Engineer: How does a small helical binder cover a long hydrophobic surface interrupted by charged and polar side chains? That is the problem on the flagellar assembly protein FliT from Alcaligenaceae.

The target sequence is: MSDTSNPIVDQYQIIASITRHMLELAQTARWEDVFEQSEHYQLAVEKLKNMEDLSVTEKQARRQLLTQILEDDAQIRHLATPELGRLGALLGNMKRQQTVLQAYYSPSVHP

The starting minibinder, 80 residues long, is: NPPKSPRQLHIDNVVAQATTIIKFLIRELKIVIFLLEELLKQDGPAKKIRADTKQNHKDTKQLLKDVKAYKEYIKRLAAN

Co-folded model of the target and the binder:
């Protein structure tokens, strides 16, 4: 019974699992399911806020998981952007919204 | 209440689909703001990766500003 799991790292692993599932749903355009699954995402993050004990030795594992979660989240936004663009084209007035989405879709890191 | 035309029903359906995606984005952007703030906290003890941490910190701060602005824009769309 030599489990070296950290509860905070375990919680980040749960969150990463959720964002991966949401990404799979978004890749098949199942946006209602993405929204419903996002309730689990929100609740898992709220549980993380109640886990106060931050160990220095585990910050690198957290950073790796956080990076993965944020990358999956960014890819979900990337998939949402053209869908909002398509819906906006159908409504005839979403061109301004599409320009804003493209600005945020490219999380520009230019030195 | 007059019955809705087929065109109005189609518009309502497109608005509902967009609303679902917008509501999702509002929720997830709030989560992203929190997670970016958590990532920013991790700069303190990792002096040896200072160049990467400094660049990531700068990029994350800019991304946080952009995400907050986008969230407010999406909220205005949902209010229409």

Analyst: The binder's first helix lies along the site, followed by a loop and a second helix. All structures and outcomes here are computed, with no experimental confirmation.

Engineer: In the binder, what about A to D at position 69 with L to K at position 77?

Analyst: Predicted binding is unchanged. Neither second-helix position holds a steady target contact before or after, so the start remains the baseline.

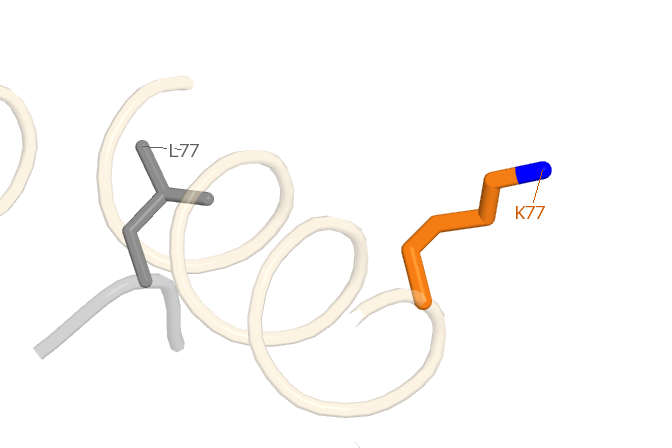
L to K at position 77, with no target residue near enough to draw; close-ups show old side chains gray, new ones orange and target residues blue. The close-ups each come from a single predicted structure, whose polar contacts are dashed; the text counts only contacts that most of the models share.

Engineer: And R to L at position 7?

Analyst: A predicted gain, and the new baseline. Early in the first helix, arginine has no steady partner, whereas leucine rests against target M94, Q97 and Q98, probably extending the buried surface.

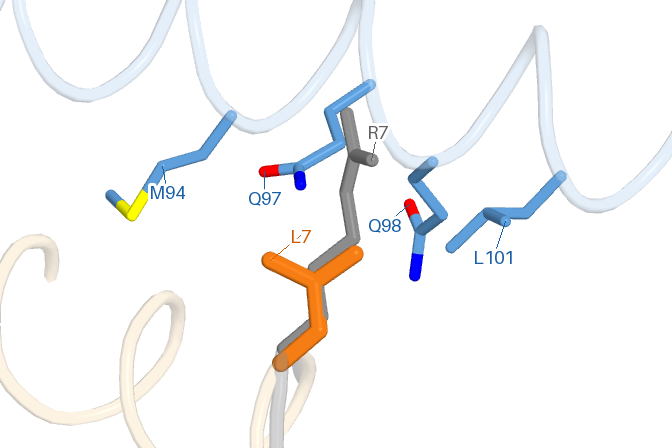
R to L at position 7, beside target M94, Q97, Q98 and L101.

Engineer: What does L to E at position 63 do?

Analyst: The predicted effect is neutral. Glutamate gives this previously unengaged second-helix position a salt bridge to target R77, perhaps only repaying the cost of shedding water. Leucine stays.

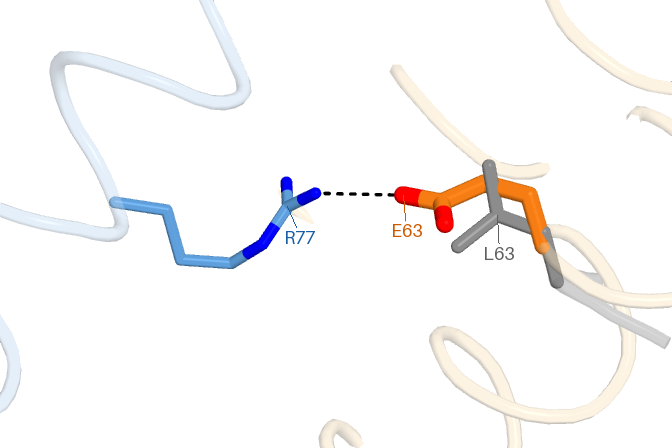
L to E at position 63, beside target R77.

Engineer: How about H to G at position 10 with P to L at position 45?

Analyst: A large predicted gain, and both carry forward. Glycine gives up most of histidine's contact with target M94, while the loop leucine reaches target R63, which proline does not. Binder Y70 and I74 also meet target L84 and L91. The trial cannot divide the credit.

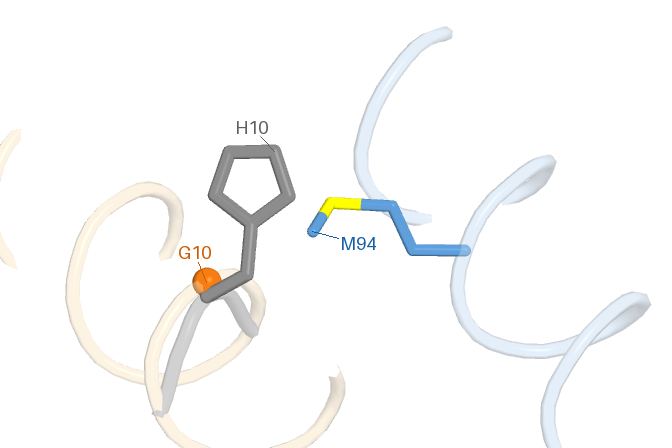
H to G at position 10, beside target M94.

Engineer: Q to D at position 42, together with L to E at position 63?

Analyst: Predicted binding is greatly reduced. In the loop, aspartate trades glutamine's hydrogen bond to target R63 for a salt bridge to target R62. The glutamate only grazes target L84, and hydrogen bonds to target Q42 and Q98 disappear. Neither substitution is isolated on this baseline.

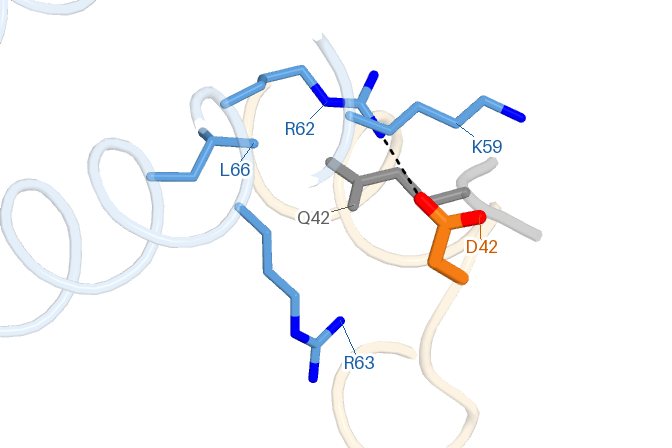
Q to D at position 42, near target R62 and R63.

Engineer: What of L to W at position 25, R to H at position 27 and L to M at position 35?

Analyst: A large predicted loss. Tryptophan and methionine touch more of the target, but histidine keeps only target Q42, losing arginine's hydrogen bonds to target S38 and the F35 backbone. Binder E28 also loses its salt bridge to target R77. Extra bulk may compensate poorly for those polar links.

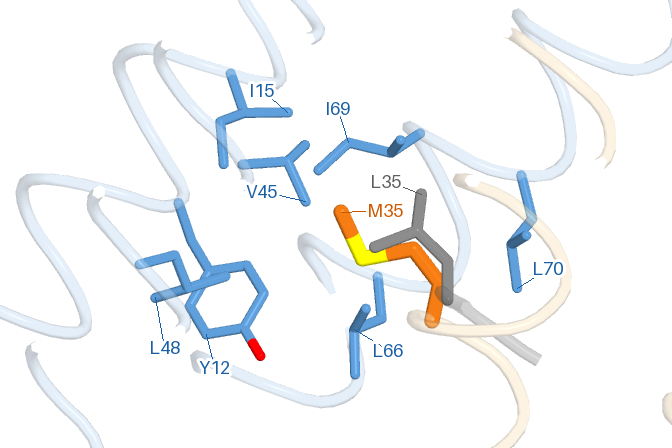
L to M at position 35, near target Y12, I15, L66 and L70.

Engineer: And L to W at position 7?

Analyst: No predicted change. Tryptophan covers the same target M94, Q97 and Q98 and hydrogen-bonds to that methionine's backbone. Leucine apparently suffices, and it stays.

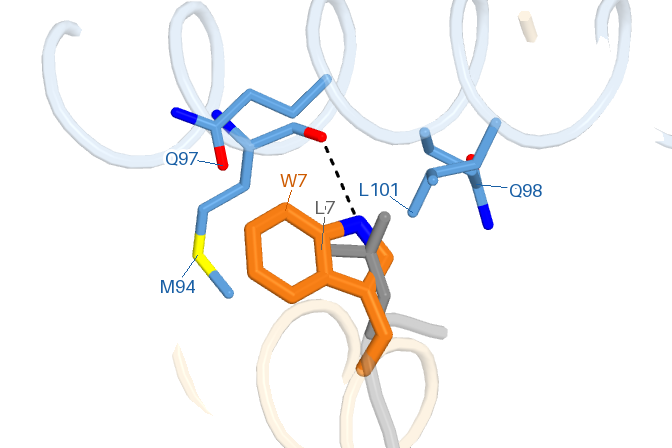
L to W at position 7, beside target M94, Q97 and Q98.

Engineer: What about Q to L at position 42?

Analyst: It ties the baseline in silico and is not kept. Leucine lies against target R62 and R63, so nonpolar contact may offset the lost hydrogen bond.

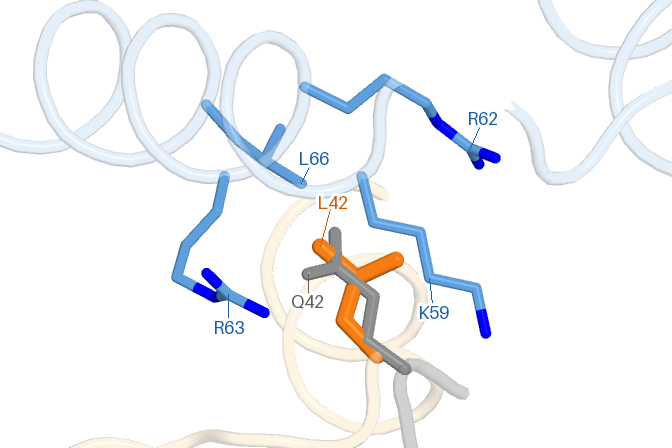
Q to L at position 42, near target R62 and R63.

Engineer: E to D at position 28, with I to M at position 49?

Analyst: The predicted effect is strongly negative. The shorter acid still pairs with target R77 near the like-charged target D73, and position 49 stays unengaged. Binder L45 leaves target R63, and binder I11 leaves target K95, but contacts at the substituted positions don't explain the loss.

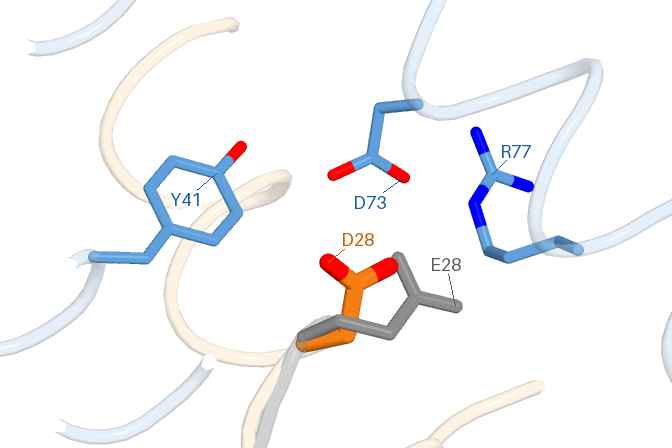
E to D at position 28, near target Y41, D73 and R77.

Engineer: How about F to L at position 24 with R to S at position 27?

Analyst: The pair underperforms in silico. Midway along the first helix, leucine meets target W31 but lacks phenylalanine's reach to target M22, S38 and I76. Serine keeps none of arginine's hydrogen bonds. Either shortening could be responsible.

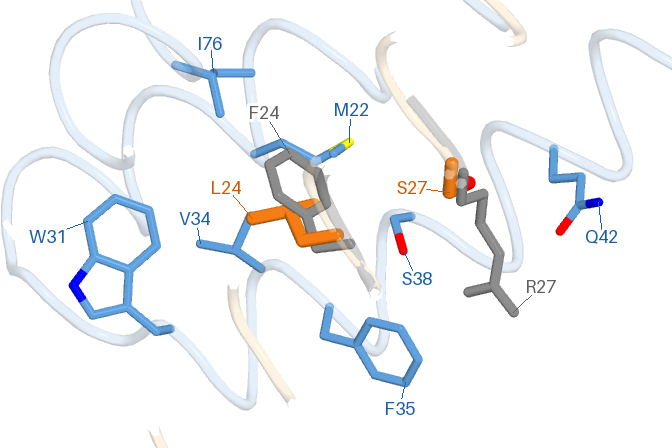
F to L at position 24 and R to S at position 27, near target M22, F35, S38 and I76.

Engineer: Suppose E to D at position 28, Q to D at position 42 and I to M at position 49 come together?

Analyst: Predicted binding is improved, and all three enter the baseline. Binder D28 keeps its salt bridge, while binder D42 pairs with target R63, which M49 now reaches from the binder's second helix. Only D42 separates this from the trial at positions 28 and 49, yet it too features in an earlier large predicted loss. The substitutions seem to depend on one another, possibly through gathering around target R63.

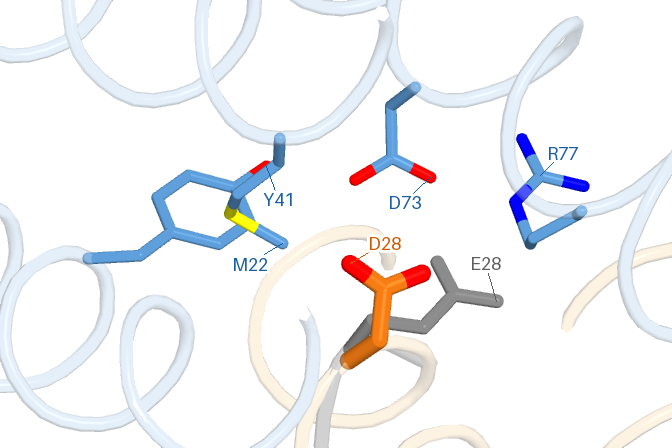
E to D at position 28, near target M22, Y41, D73 and R77.

Engineer: What of I to L at position 11, L to Y at position 39 and L to H at position 63?

Analyst: Predicted binding falls sharply. Leucine keeps target M94 but loses target K95 and Q98, and histidine has no steady partner. Tyrosine adds contacts, including a hydrogen bond to target T67, but binder L45 leaves target R63. The ring may crowd the loop, though no substitution is isolated.

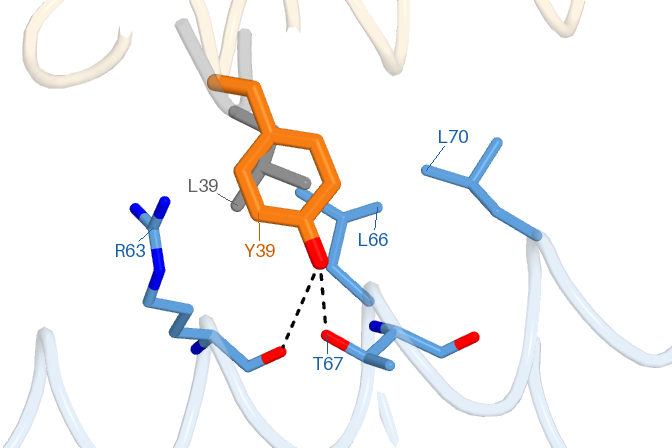
L to Y at position 39, beside target R63, L66, T67 and L70.

Engineer: And R to F at position 27 with D to T at position 28?

Analyst: The predicted loss is large. Phenylalanine still lies against target S38, E39 and Q42 but cannot supply arginine's hydrogen bonds. Threonine touches target Y41 and gives up the salt bridge to target R77. This stretch seems to need polar partners.

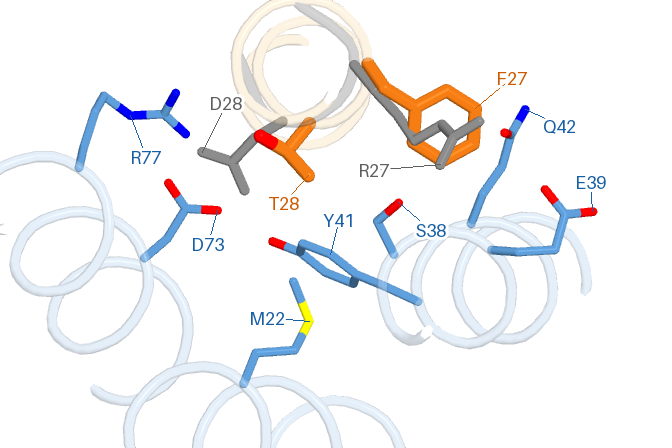
R to F at position 27 and D to T at position 28, near target S38, Y41, Q42 and R77.

Engineer: Q to S at position 8, A to R at position 18 and R to A at position 27?

Analyst: The predicted effect is negative. The new arginine spreads from target L87 onto L84 and L91, but serine loses the hydrogen bond to target Q98, and alanine loses those to target F35 and S38. The missing bonds plausibly outweigh the added contact.

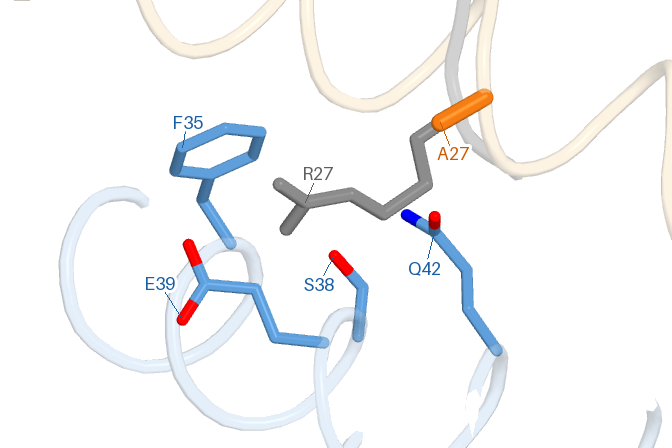
R to A at position 27, near target F35, S38, E39 and Q42.

Engineer: What about T to V at position 20, L to M at position 25 and L to E at position 63?

Analyst: Predicted binding is unchanged, and the baseline stands. Valine exchanges a hydrogen bond to target E32 for contact with target W31, and methionine sits on target A80 as leucine does. Glutamate pairs with target R77, again without evident benefit.

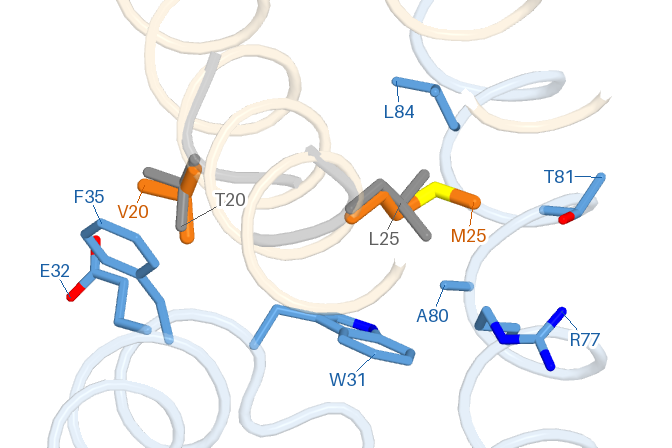
T to V at position 20 and L to M at position 25, near target W31, E32, F35 and A80.

Engineer: How about L to Q at position 7 with T to I at position 20?

Analyst: A tie in silico, so neither is kept. Glutamine leaves leucine's partners for target L101, while isoleucine makes the same exchange as valine. Position 7 may therefore have more than one useful way to engage.

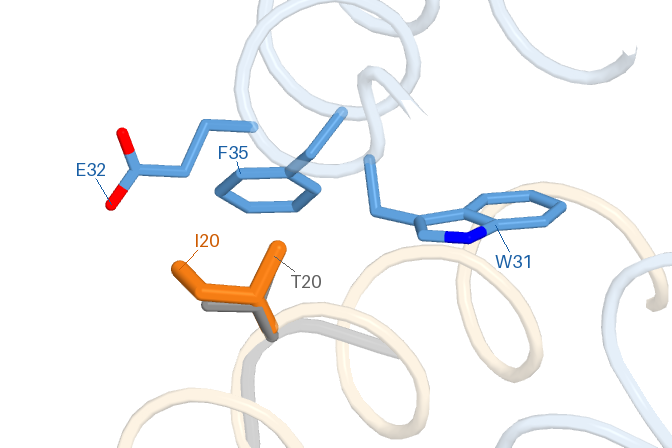
T to I at position 20, beside target W31, E32 and F35.

Engineer: And L to W at position 45?

Analyst: It greatly underperforms in silico. Tryptophan loses leucine's contact with target R63 and finds no steady replacement. Distant binder Q8 and I11 lose contacts too, suggesting that the bulky ring shifts the whole pose.

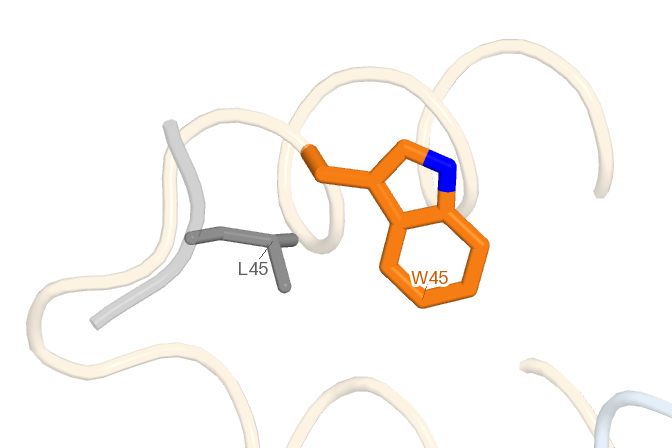
L to W at position 45, with no target residue near enough to draw.

Engineer: Which design comes out best overall?

Analyst: The one carrying L7, G10, D28, D42, L45 and M49, a large predicted gain over the start, with a confidently modelled interface.

Its sequence is: NPPKSPLQLGIDNVVAQATTIIKFLIRDLKIVIFLLEELLKDDGLAKKMRADTKQNHKDTKQLLKDVKAYKEYIKRLAAN

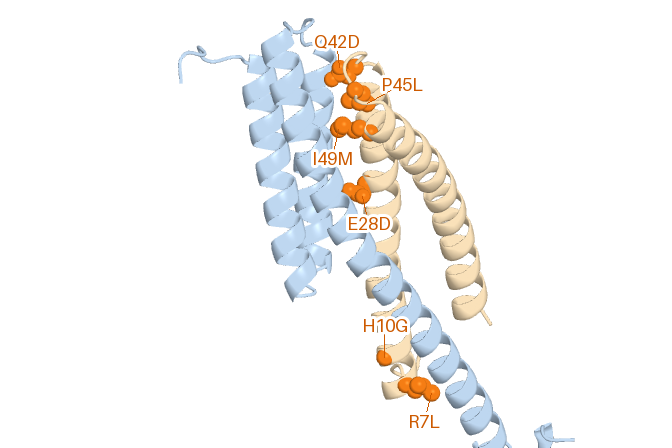
The final complex, with the target pale blue, the binder pale orange and side chains that differ from the start as orange spheres.

Engineer: So what does this target want from a binder?

Analyst: The predictions favor a long nonpolar helical face, with binder I11, V14, I21, F24, I31 and L35 along the site and an uncharged residue such as leucine at position 7. In the middle, they favor binder R27 hydrogen-bonding to target F35 and S38, and an acid at position 28 facing target R77, although that evidence comes from combined substitutions. They also favor binder D42, L45 and M49 together around target R63. Position 20 tolerates threonine, valine or isoleucine. Avoid tryptophan at position 45, and avoid trading the central polar links for bulk: every trial that replaces binder R27 gives a predicted loss.